Student: The target is the putative mutator protein MutT4 from Alphaproteobacteria.

Target sequence: MTARPVLGAIAVLCEDINDAPHVLLVQRGKAPNAGFWGFPGGHVELGETASDAALRELHEETGLTAKAAGHLRNIDVIQRNSNGAVERHYLLVATLCTHPSGTLQAADDAADAAWIPVDALDTSDLKLLDQVAEVAREALARVRRTAPAAPAK

Starting minibinder: DEEKEEKQRRFRRYLNELIRQSGNLKKKIKKSPEEALPMLKIRRGSLEALLKNKNASDEDKKEAKKFLDIIEVLEKEAEKRIEKKKKKEEKED

Predicted structure:
């Protein structure tokens, strides 16, 4: 039996709240990394696109629906044990999401869910999964580039 | 002004979400105050920023202030529980 990388998908959901950019994060409820915050996500199931999986996991973990707004990035997650052998290997496909709808409620395997100000990601004592702040900043930059421009003058 | 009315609607929605989630923080403080405290500090900052929002109605600001007071009490409770756990661990493992 040959181990293979696993396809995962995450939903990077952005919203301006009180004139400040926020991203939606969930708290992991199970090991490894119980208590750490990251984007909603999970396995890509047979027959799903990565963006469909991201939106499905968003809804399952938070109760929210949203619109997919494009591919954001691929993230290699490779974790090795103390002997150097690969213990976990994911390719995560990050989908930018916007226009949230519904009532936020942590569910499924998520211990909690919250809108977090992007500015707080670098300054808070929240335990964050790797690259969360970097991905959030990239998502914000993408949203600003694709937003309708204000009229010149 | 439609833009101001839209901002007031978003303010109220966000405030309602913070209100609904405050019960979860109470439970988390009992189970894991060290995980709850950073989130309490973030929410205190968010509520403080909401109180400065010129588009929010006086009624919404009054309600936000009530919940800011609740968050500050919960923050102190989480700090007390963290300190109590440190003293217990220092006595004898």
């Amino acid at each position: 039996m040959t181990a293979r990388p696993v396809l995962g998908a995450i939903a990077v959901l952005c919203e301006d709240i009180n004139d400040a950019p926020h991203v939606l994060l969930v708290q992991r409820g199970k090991a490894p990394n119980a208590g750490f915050w990251g984007f909603p996500g999970g396995h890509v199931e047979l027959g799903e696109t990565a963006s469909d999986a991201a939106l499905r996991e968003l809804h399952e973990e938070t109760g929210l629906t949203a619109k997919a707004a494009g591919h954001l990035r691929n993230i290699d997650v490779i974790q090795r044990n103390s002997n150097g052998a690969v213990e976990r290997h994911y390719l995560l496909v990050a989908t930018l999401c916007t226009h949230p709808s519904g009532t936020l409620q942590a569910a499924d395997d998520a211990a909690d869910a919250a809108w977090i100000p992007v500015d707080a990601l670098d300054t808070s004592d929240l335990k964050l999964l790797d690259q969360v702040a970097e991905v959030a900043r990239e998502a914000l930059a993408r949203v600003r580039r694709t937003a309708p421009a204000a009229p010149a003058k | 002004d439609e833009e101001k009315e839209e901002k007031q609607r978003r303010f109220r929605r966000y405030l309602n979400e913070l209100i609904r989630q405050s019960g979860n923080l109470k439970k988390k403080i009992k189970k894991s105050p060290e995980e709850a405290l950073p989130m309490l500090k973030i929410r205190r900052g968010s509520l403080e920023a909401l109180l400065k929002n010129k588009n929010a109605s006086d009624e919404d600001k009054k309600e936000a202030k009530k919940f800011l007071d609740i968050i500050e009490v919960l923050e102190k409770e989480a700090e007390k529980r963290i300190e109590k756990k440190k003293k217990k661990e220092e006595k004898e493992d």

Tutor: All structures and binding outcomes here are computed predictions rather than measurements.

Student: How do the binder mutations E35Y and P38F together affect the predicted favourability of binding?

Tutor: It is predicted to fall sharply. In the binder's second helix, E35 hydrogen-bonds to target Q27 and forms a salt bridge with K127, while P38 rests against target D125 and L126. The candidate cannot be placed reliably on the target. Aromatic rings may crowd this patch, but either mutation could be responsible.

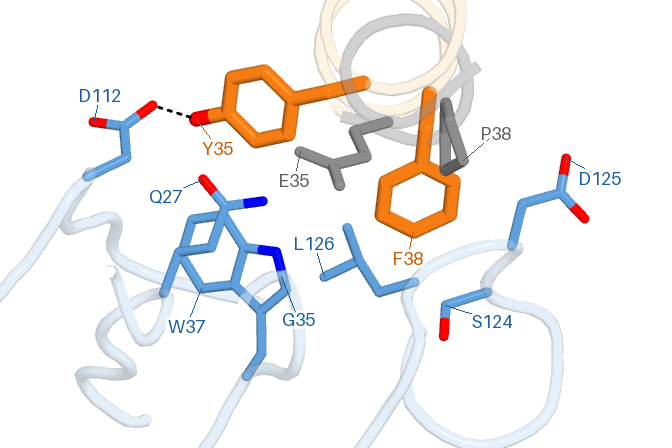
P38F and E35Y near target Q27, W37, D125 and L126, with old side chains gray, new ones orange and target residues blue. Here and below, any dashes link polar atoms that lie close in one sampled model; the text counts only contacts that most of the models share.

Student: What's the binding outcome of Y14V with P38K?

Tutor: A large predicted reduction, with no dependable binding position. Y14, in the first helix, lies against target I17. Valine may be too short to replace it, and lysine puts a charge beside the target's hydrophobic L126. The two effects can't be separated.

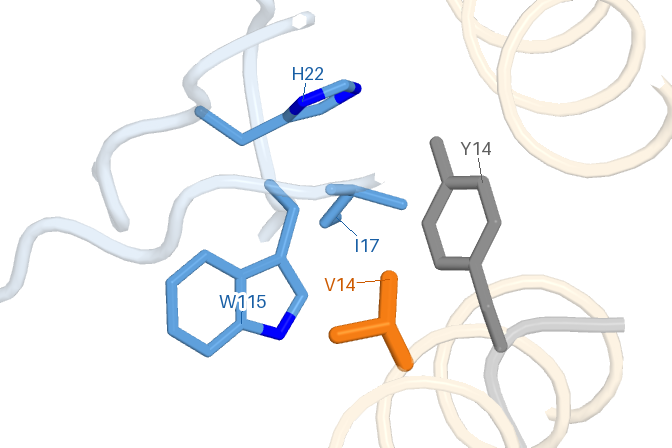
Y14V with target I17, H22 and W115.

Student: Is M39I plus K84E predicted to bind less well than the baseline?

Tutor: No, comparable binding is predicted, so the starting design remains the baseline. M39, in the second helix, touches target W37, A114, I116 and L126. The shorter isoleucine keeps only W37 and L126, which apparently suffices. Position 84, in the third helix, has no lasting target contact with either charge.

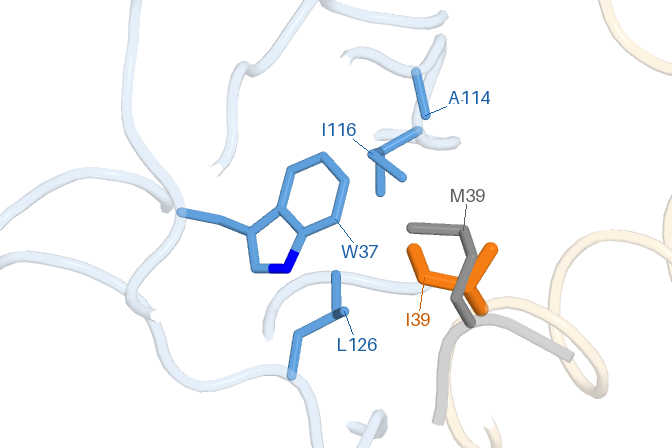
M39I with target W37, A114, I116 and L126.

Student: True or false: E35Q boosts predicted affinity.

Tutor: False; predicted affinity stays level, and the mutation isn't kept. Glutamine preserves the hydrogen bond to target Q27 but, being neutral, loses the salt bridge to K127. That charge pair seems dispensable.

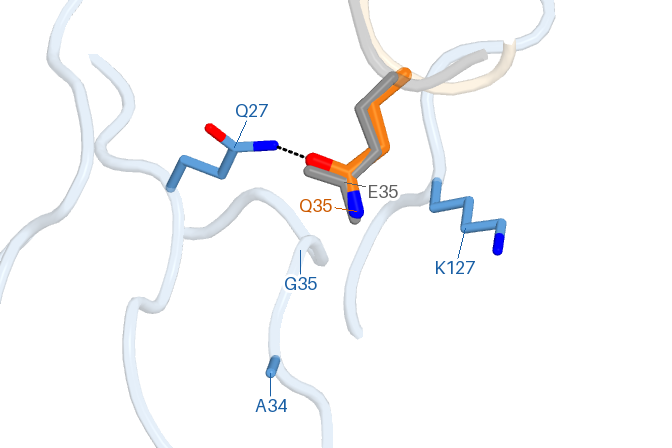
E35Q with target Q27 and K127.

Student: How would E17F and L50K change engagement with the target?

Tutor: They greatly weaken it in the model, leaving no trustworthy placement. E17, in the first helix, hydrogen-bonds to target W115, which a phenylalanine side chain cannot do. L50, in the second, leans on target N18, and lysine brings a charge there. Either change might cause the loss.

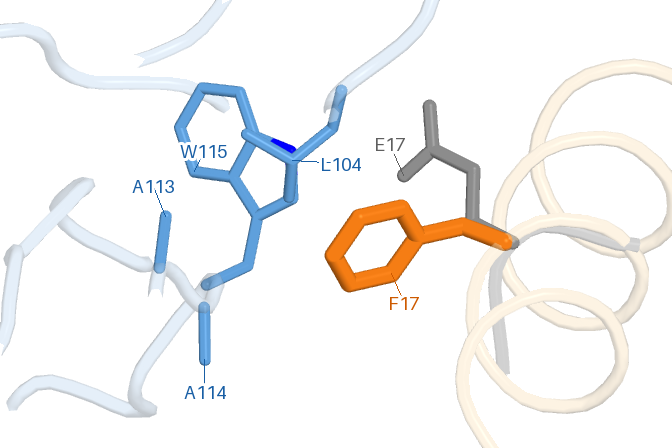
E17F, laid onto the earlier design's pose, with target L104, A113, A114 and W115.

Student: Does R10K strengthen or weaken the modelled complex?

Tutor: Neither, by prediction, so the baseline stays. R10, in the first helix, has no regular partner, whereas lysine meets target E15 and forms a salt bridge. Meanwhile, the backbone of binder A49 loses its hydrogen bond to target N18, perhaps offsetting the gain.

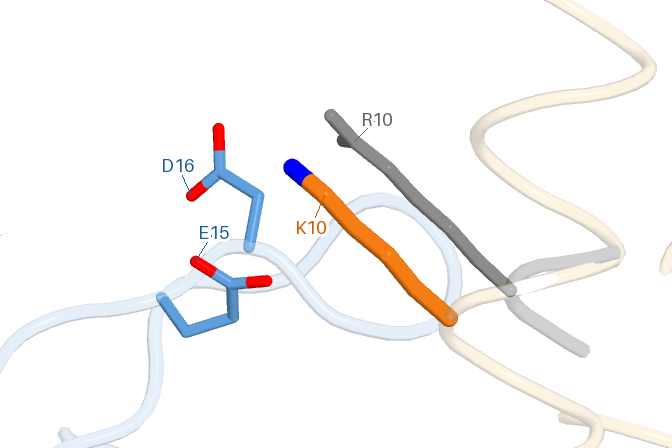
R10K with target E15 and D16.

Student: How is the computed favourability of binding affected by R10K with L50M?

Tutor: It goes up in the prediction, and both mutations enter the baseline. Since R10K alone was neutral, L50M is the likelier contributor, alone or in combination. Methionine sits against target N18 as leucine did, and its flexibility may suit that loop. The contacts don't explain the gain, though: K10 has no stable partner here, and binder N53 stops packing against N18.

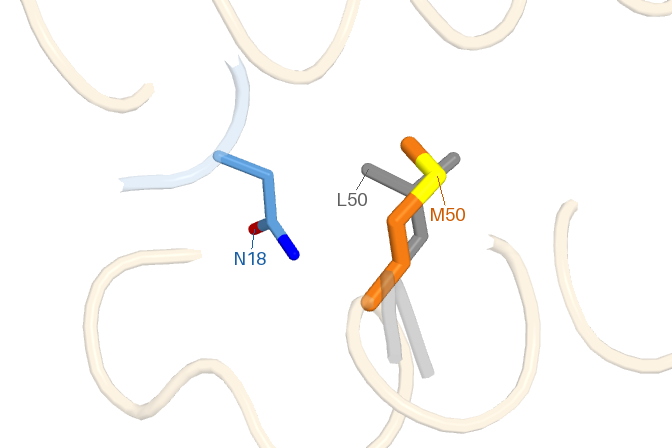
L50M with target N18.

Student: What does I42A do to binding?

Tutor: It brings a large predicted reduction, and the complex becomes uncertain. I42, in the second helix, nestles against target P117, S124 and L126. Alanine probably leaves this largely nonpolar patch uncovered. With just one mutation, the loss can be assigned to this position.

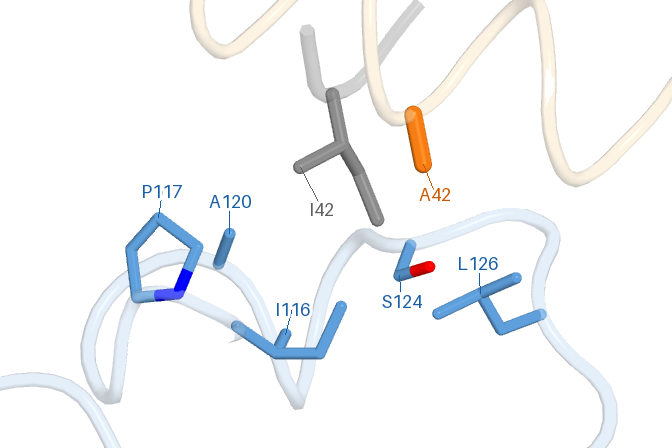
I42A with target I116, P117, A120, S124 and L126.

Student: Would one expect F11N to bind less well than the baseline?

Tutor: No, better binding is expected, and F11N is carried forward. F11, in the first helix, only grazes target N18. Asparagine fits against that residue and hydrogen-bonds to its backbone, suggesting that a small polar group suits this loop better than a ring. The binder also gains a salt bridge from K10 to target E15, and packing of Y14 against W115 and N53 against N18.

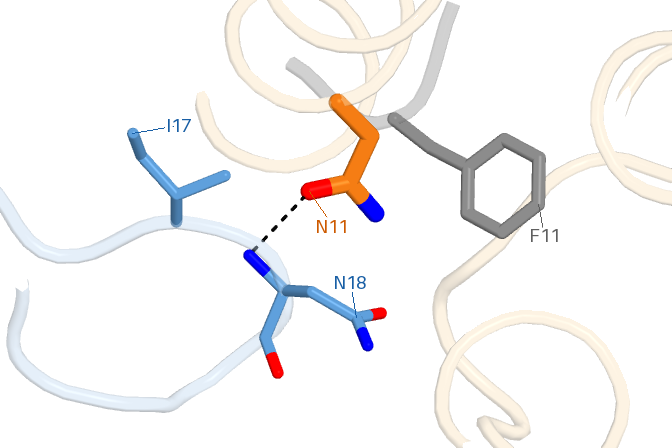
F11N with target I17 and N18.

Student: True or false: M39L with A49K raises predicted affinity.

Tutor: True, predicted affinity rises, and both join the baseline. Leucine keeps only target W37 among methionine's partners. In the same helix, A49 hardly reaches target N18, while the longer lysine lies against it and hydrogen-bonds to its backbone. Binder I42 gains contact with target I116, and the backbone of binder S46 bonds to N18, although N11 and N53 lose their packing there. Neither mutation appears alone, so the credit belongs to the pair.

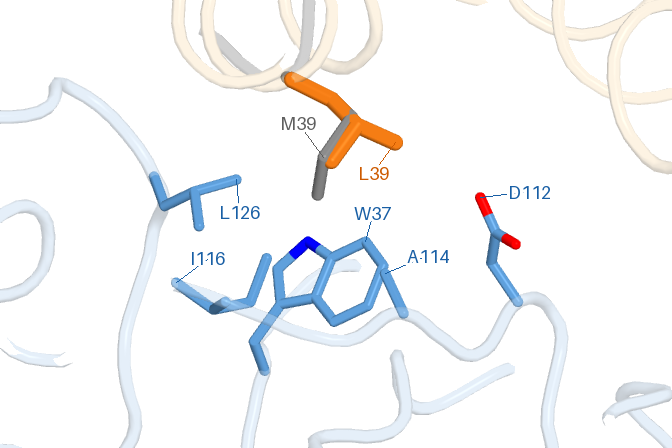
M39L with target W37, A114, I116 and L126.

Student: How would N24R alter engagement?

Tutor: Modelled engagement is essentially unchanged, so the baseline stands. N24, in the first helix, has no consistent partner. Arginine reaches far enough to hydrogen-bond to the backbone of target A111, but binder E35 loses its salt bridge to target K127.

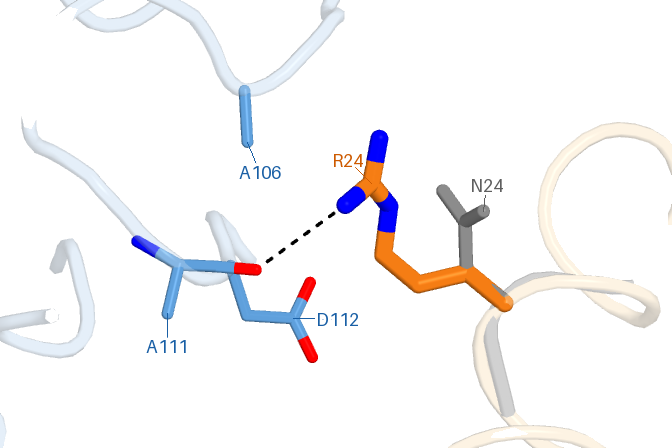
N24R with target A106, A111 and D112.

Student: Does N24R combined with I82V strengthen or weaken the modelled complex?

Tutor: It is predicted to do neither, and isn't kept. R24 bonds to the backbone of target A111 and now also contacts D112, forming a salt bridge. Position 82, in the third helix, has no steady partner before or after, and binder I42 loses touch with target I116. An added charge pair need not mean a better complex.

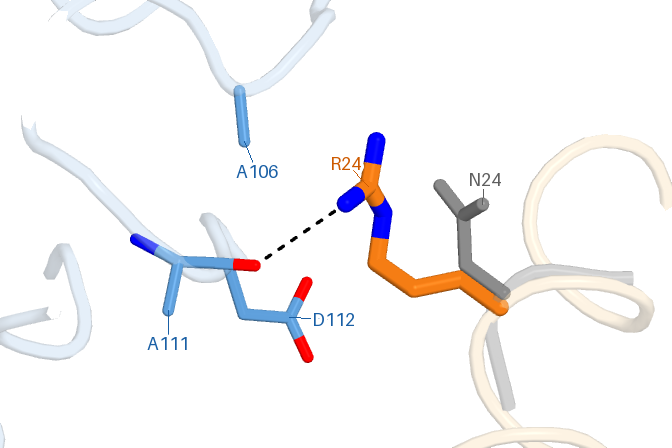
N24R with target A106, A111 and D112.

Student: How do R13W and P38N affect the predicted favourability of binding?

Tutor: It is computed to go down, so both are dropped. R13, in the first helix, hydrogen-bonds to the backbone of target P100 and G102; tryptophan trades that for packing against I17 and W115. N38 touches target D125 and bonds to its backbone, but gives up proline's contact with L126. Binder Y14 exchanges target W115 for N18 and H22, K7 loses its salt bridge to D19, and K10 its packing against E15. The new contacts apparently don't compensate, though neither mutation can be singled out.

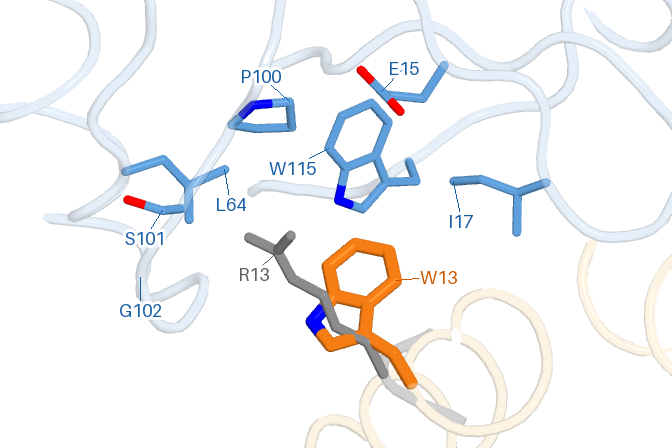
R13W with target I17, P100, G102 and W115.

Student: What's the outcome for N24R with E35Q?

Tutor: No meaningful predicted shift, and no new baseline. R24 bonds to the backbone of target A111 and touches D112. Q35 holds target Q27 but not K127, and binder R13 loses its bond to target G102. Two mutations that were each neutral remain so together.

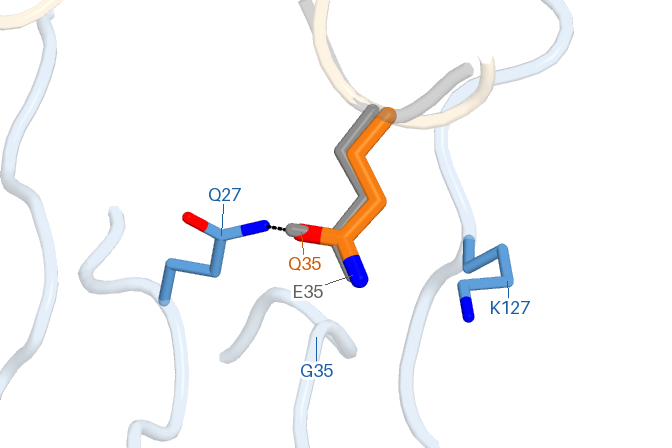
E35Q with target Q27, G35 and K127.

Student: Is E35Q alone expected to bind less well than this baseline?

Tutor: No, similar binding is expected, and E35 stays. Again the hydrogen bond to target Q27 survives and the K127 salt bridge goes. Binder K49 also loses its bond to the backbone of target N18, with no evident cost.

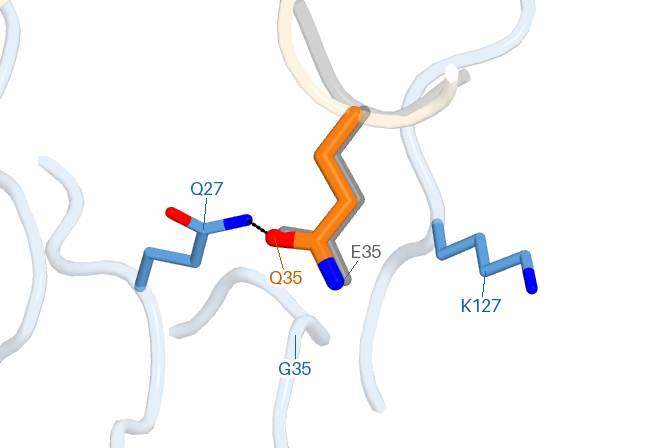
E35Q with target Q27, G35 and K127.

Student: True or false: K10H with E17A boosts predicted affinity.

Tutor: False; predicted affinity goes down, and the candidate is set aside. Histidine still touches target E15 and hydrogen-bonds to it and the D16 backbone, but lacks lysine's salt bridge. A17 touches target L104, as E17 does in this baseline. Binder R13 gains a salt bridge to target E15, R20 touches T103, and Q21 bonds to the A113 backbone. However, R13 and R20 lose their bonds to the backbone of target G102 and L104, and I42 loses I116. This rearrangement may be the cost, and either mutation could drive it.

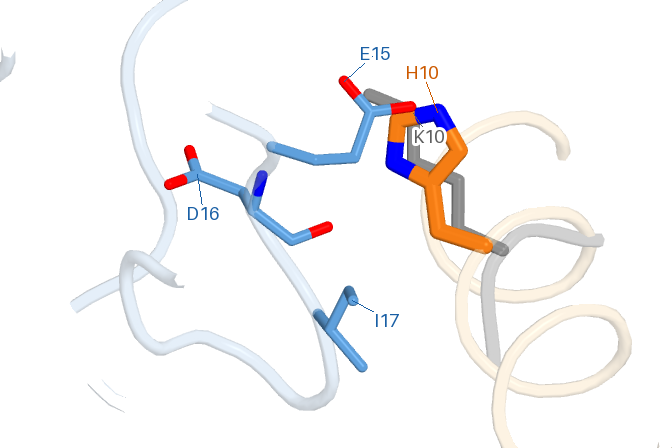
K10H with target E15, D16 and I17.

Student: How would Q8I and K26A change engagement?

Tutor: They leave predicted engagement about level, and aren't adopted. Both first-helix positions lack persistent target contacts before and after, which may be why. The binder's K7 and R13 lose their links to target D19 and G102, respectively, without a clear penalty.

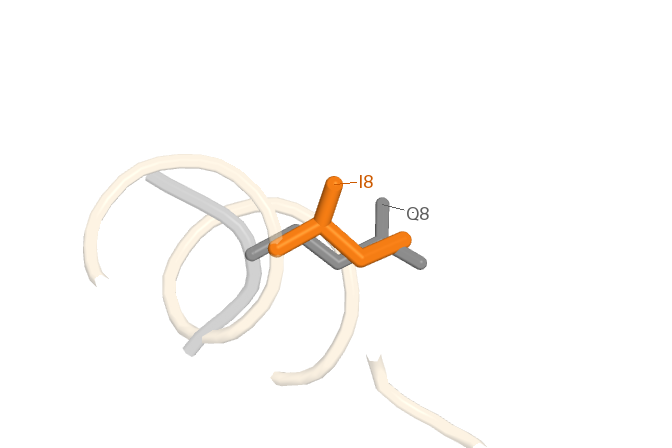
Q8I, with no target residue close enough to be drawn.

Student: Does E35Q with K85E strengthen or weaken the modelled complex?

Tutor: Neither, in the model, so the baseline holds. Q35 once more keeps target Q27 and releases K127. Position 85, in the third helix, has no stable target partner with either charge.

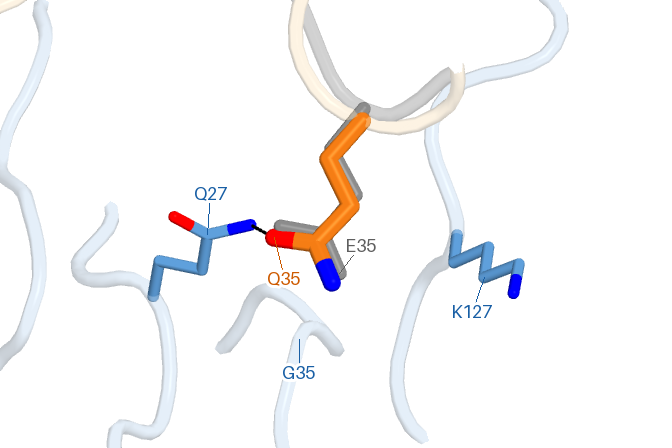
E35Q with target Q27, G35 and K127.

Student: Which design comes out best overall?

Tutor: The one carrying R10K, F11N, M39L, A49K and L50M. It is predicted to bind far better than the start, with a confidently modelled interface.

Its sequence: DEEKEEKQRKNRRYLNELIRQSGNLKKKIKKSPEEALPLLKIRRGSLEKMLKNKNASDEDKKEAKKFLDIIEVLEKEAEKRIEKKKKKEEKED

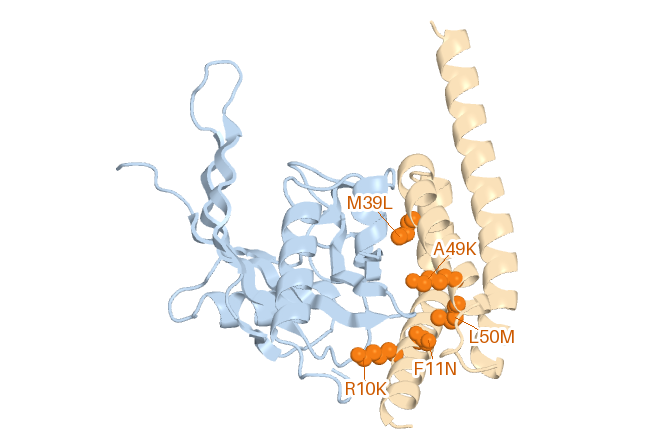
The whole final complex, with the target pale blue, the binder pale orange and side chains that differ from the start as orange spheres.

Student: What does this target want from a binder?

Tutor: The predictions favor a substantial hydrophobic side chain at binder position 42, where isoleucine covers target I116, P117, A120, S124 and L126. Beside it, P38 meets target D125 and L126, and L39 meets W37, though position 39 accepts several nonpolar residues.

They also favor surrounding the target's N18 loop. A small polar residue at binder position 11 has the clearest support, while K49 and M50 each helped as part of a pair. Binder N53 and N55 add hydrogen bonds to target D19.

Along the first helix, the favored design pairs K7, K10 and K28 with the target's acidic D19, E15 and D112. Y14 covers target I17 and W115, while R13, R20 and Q21 bond to the backbone of the loop from P100 to L104. Position 35 can be glutamate or glutamine, both bonding to target Q27. Arginine at 24 and the third-helix mutations bring no predicted benefit.

Above all, the predictions argue against shrinking I42 to alanine. They also suggest caution about replacing P38 or E17, since every such candidate fares worse, although each carries a second mutation that may be responsible.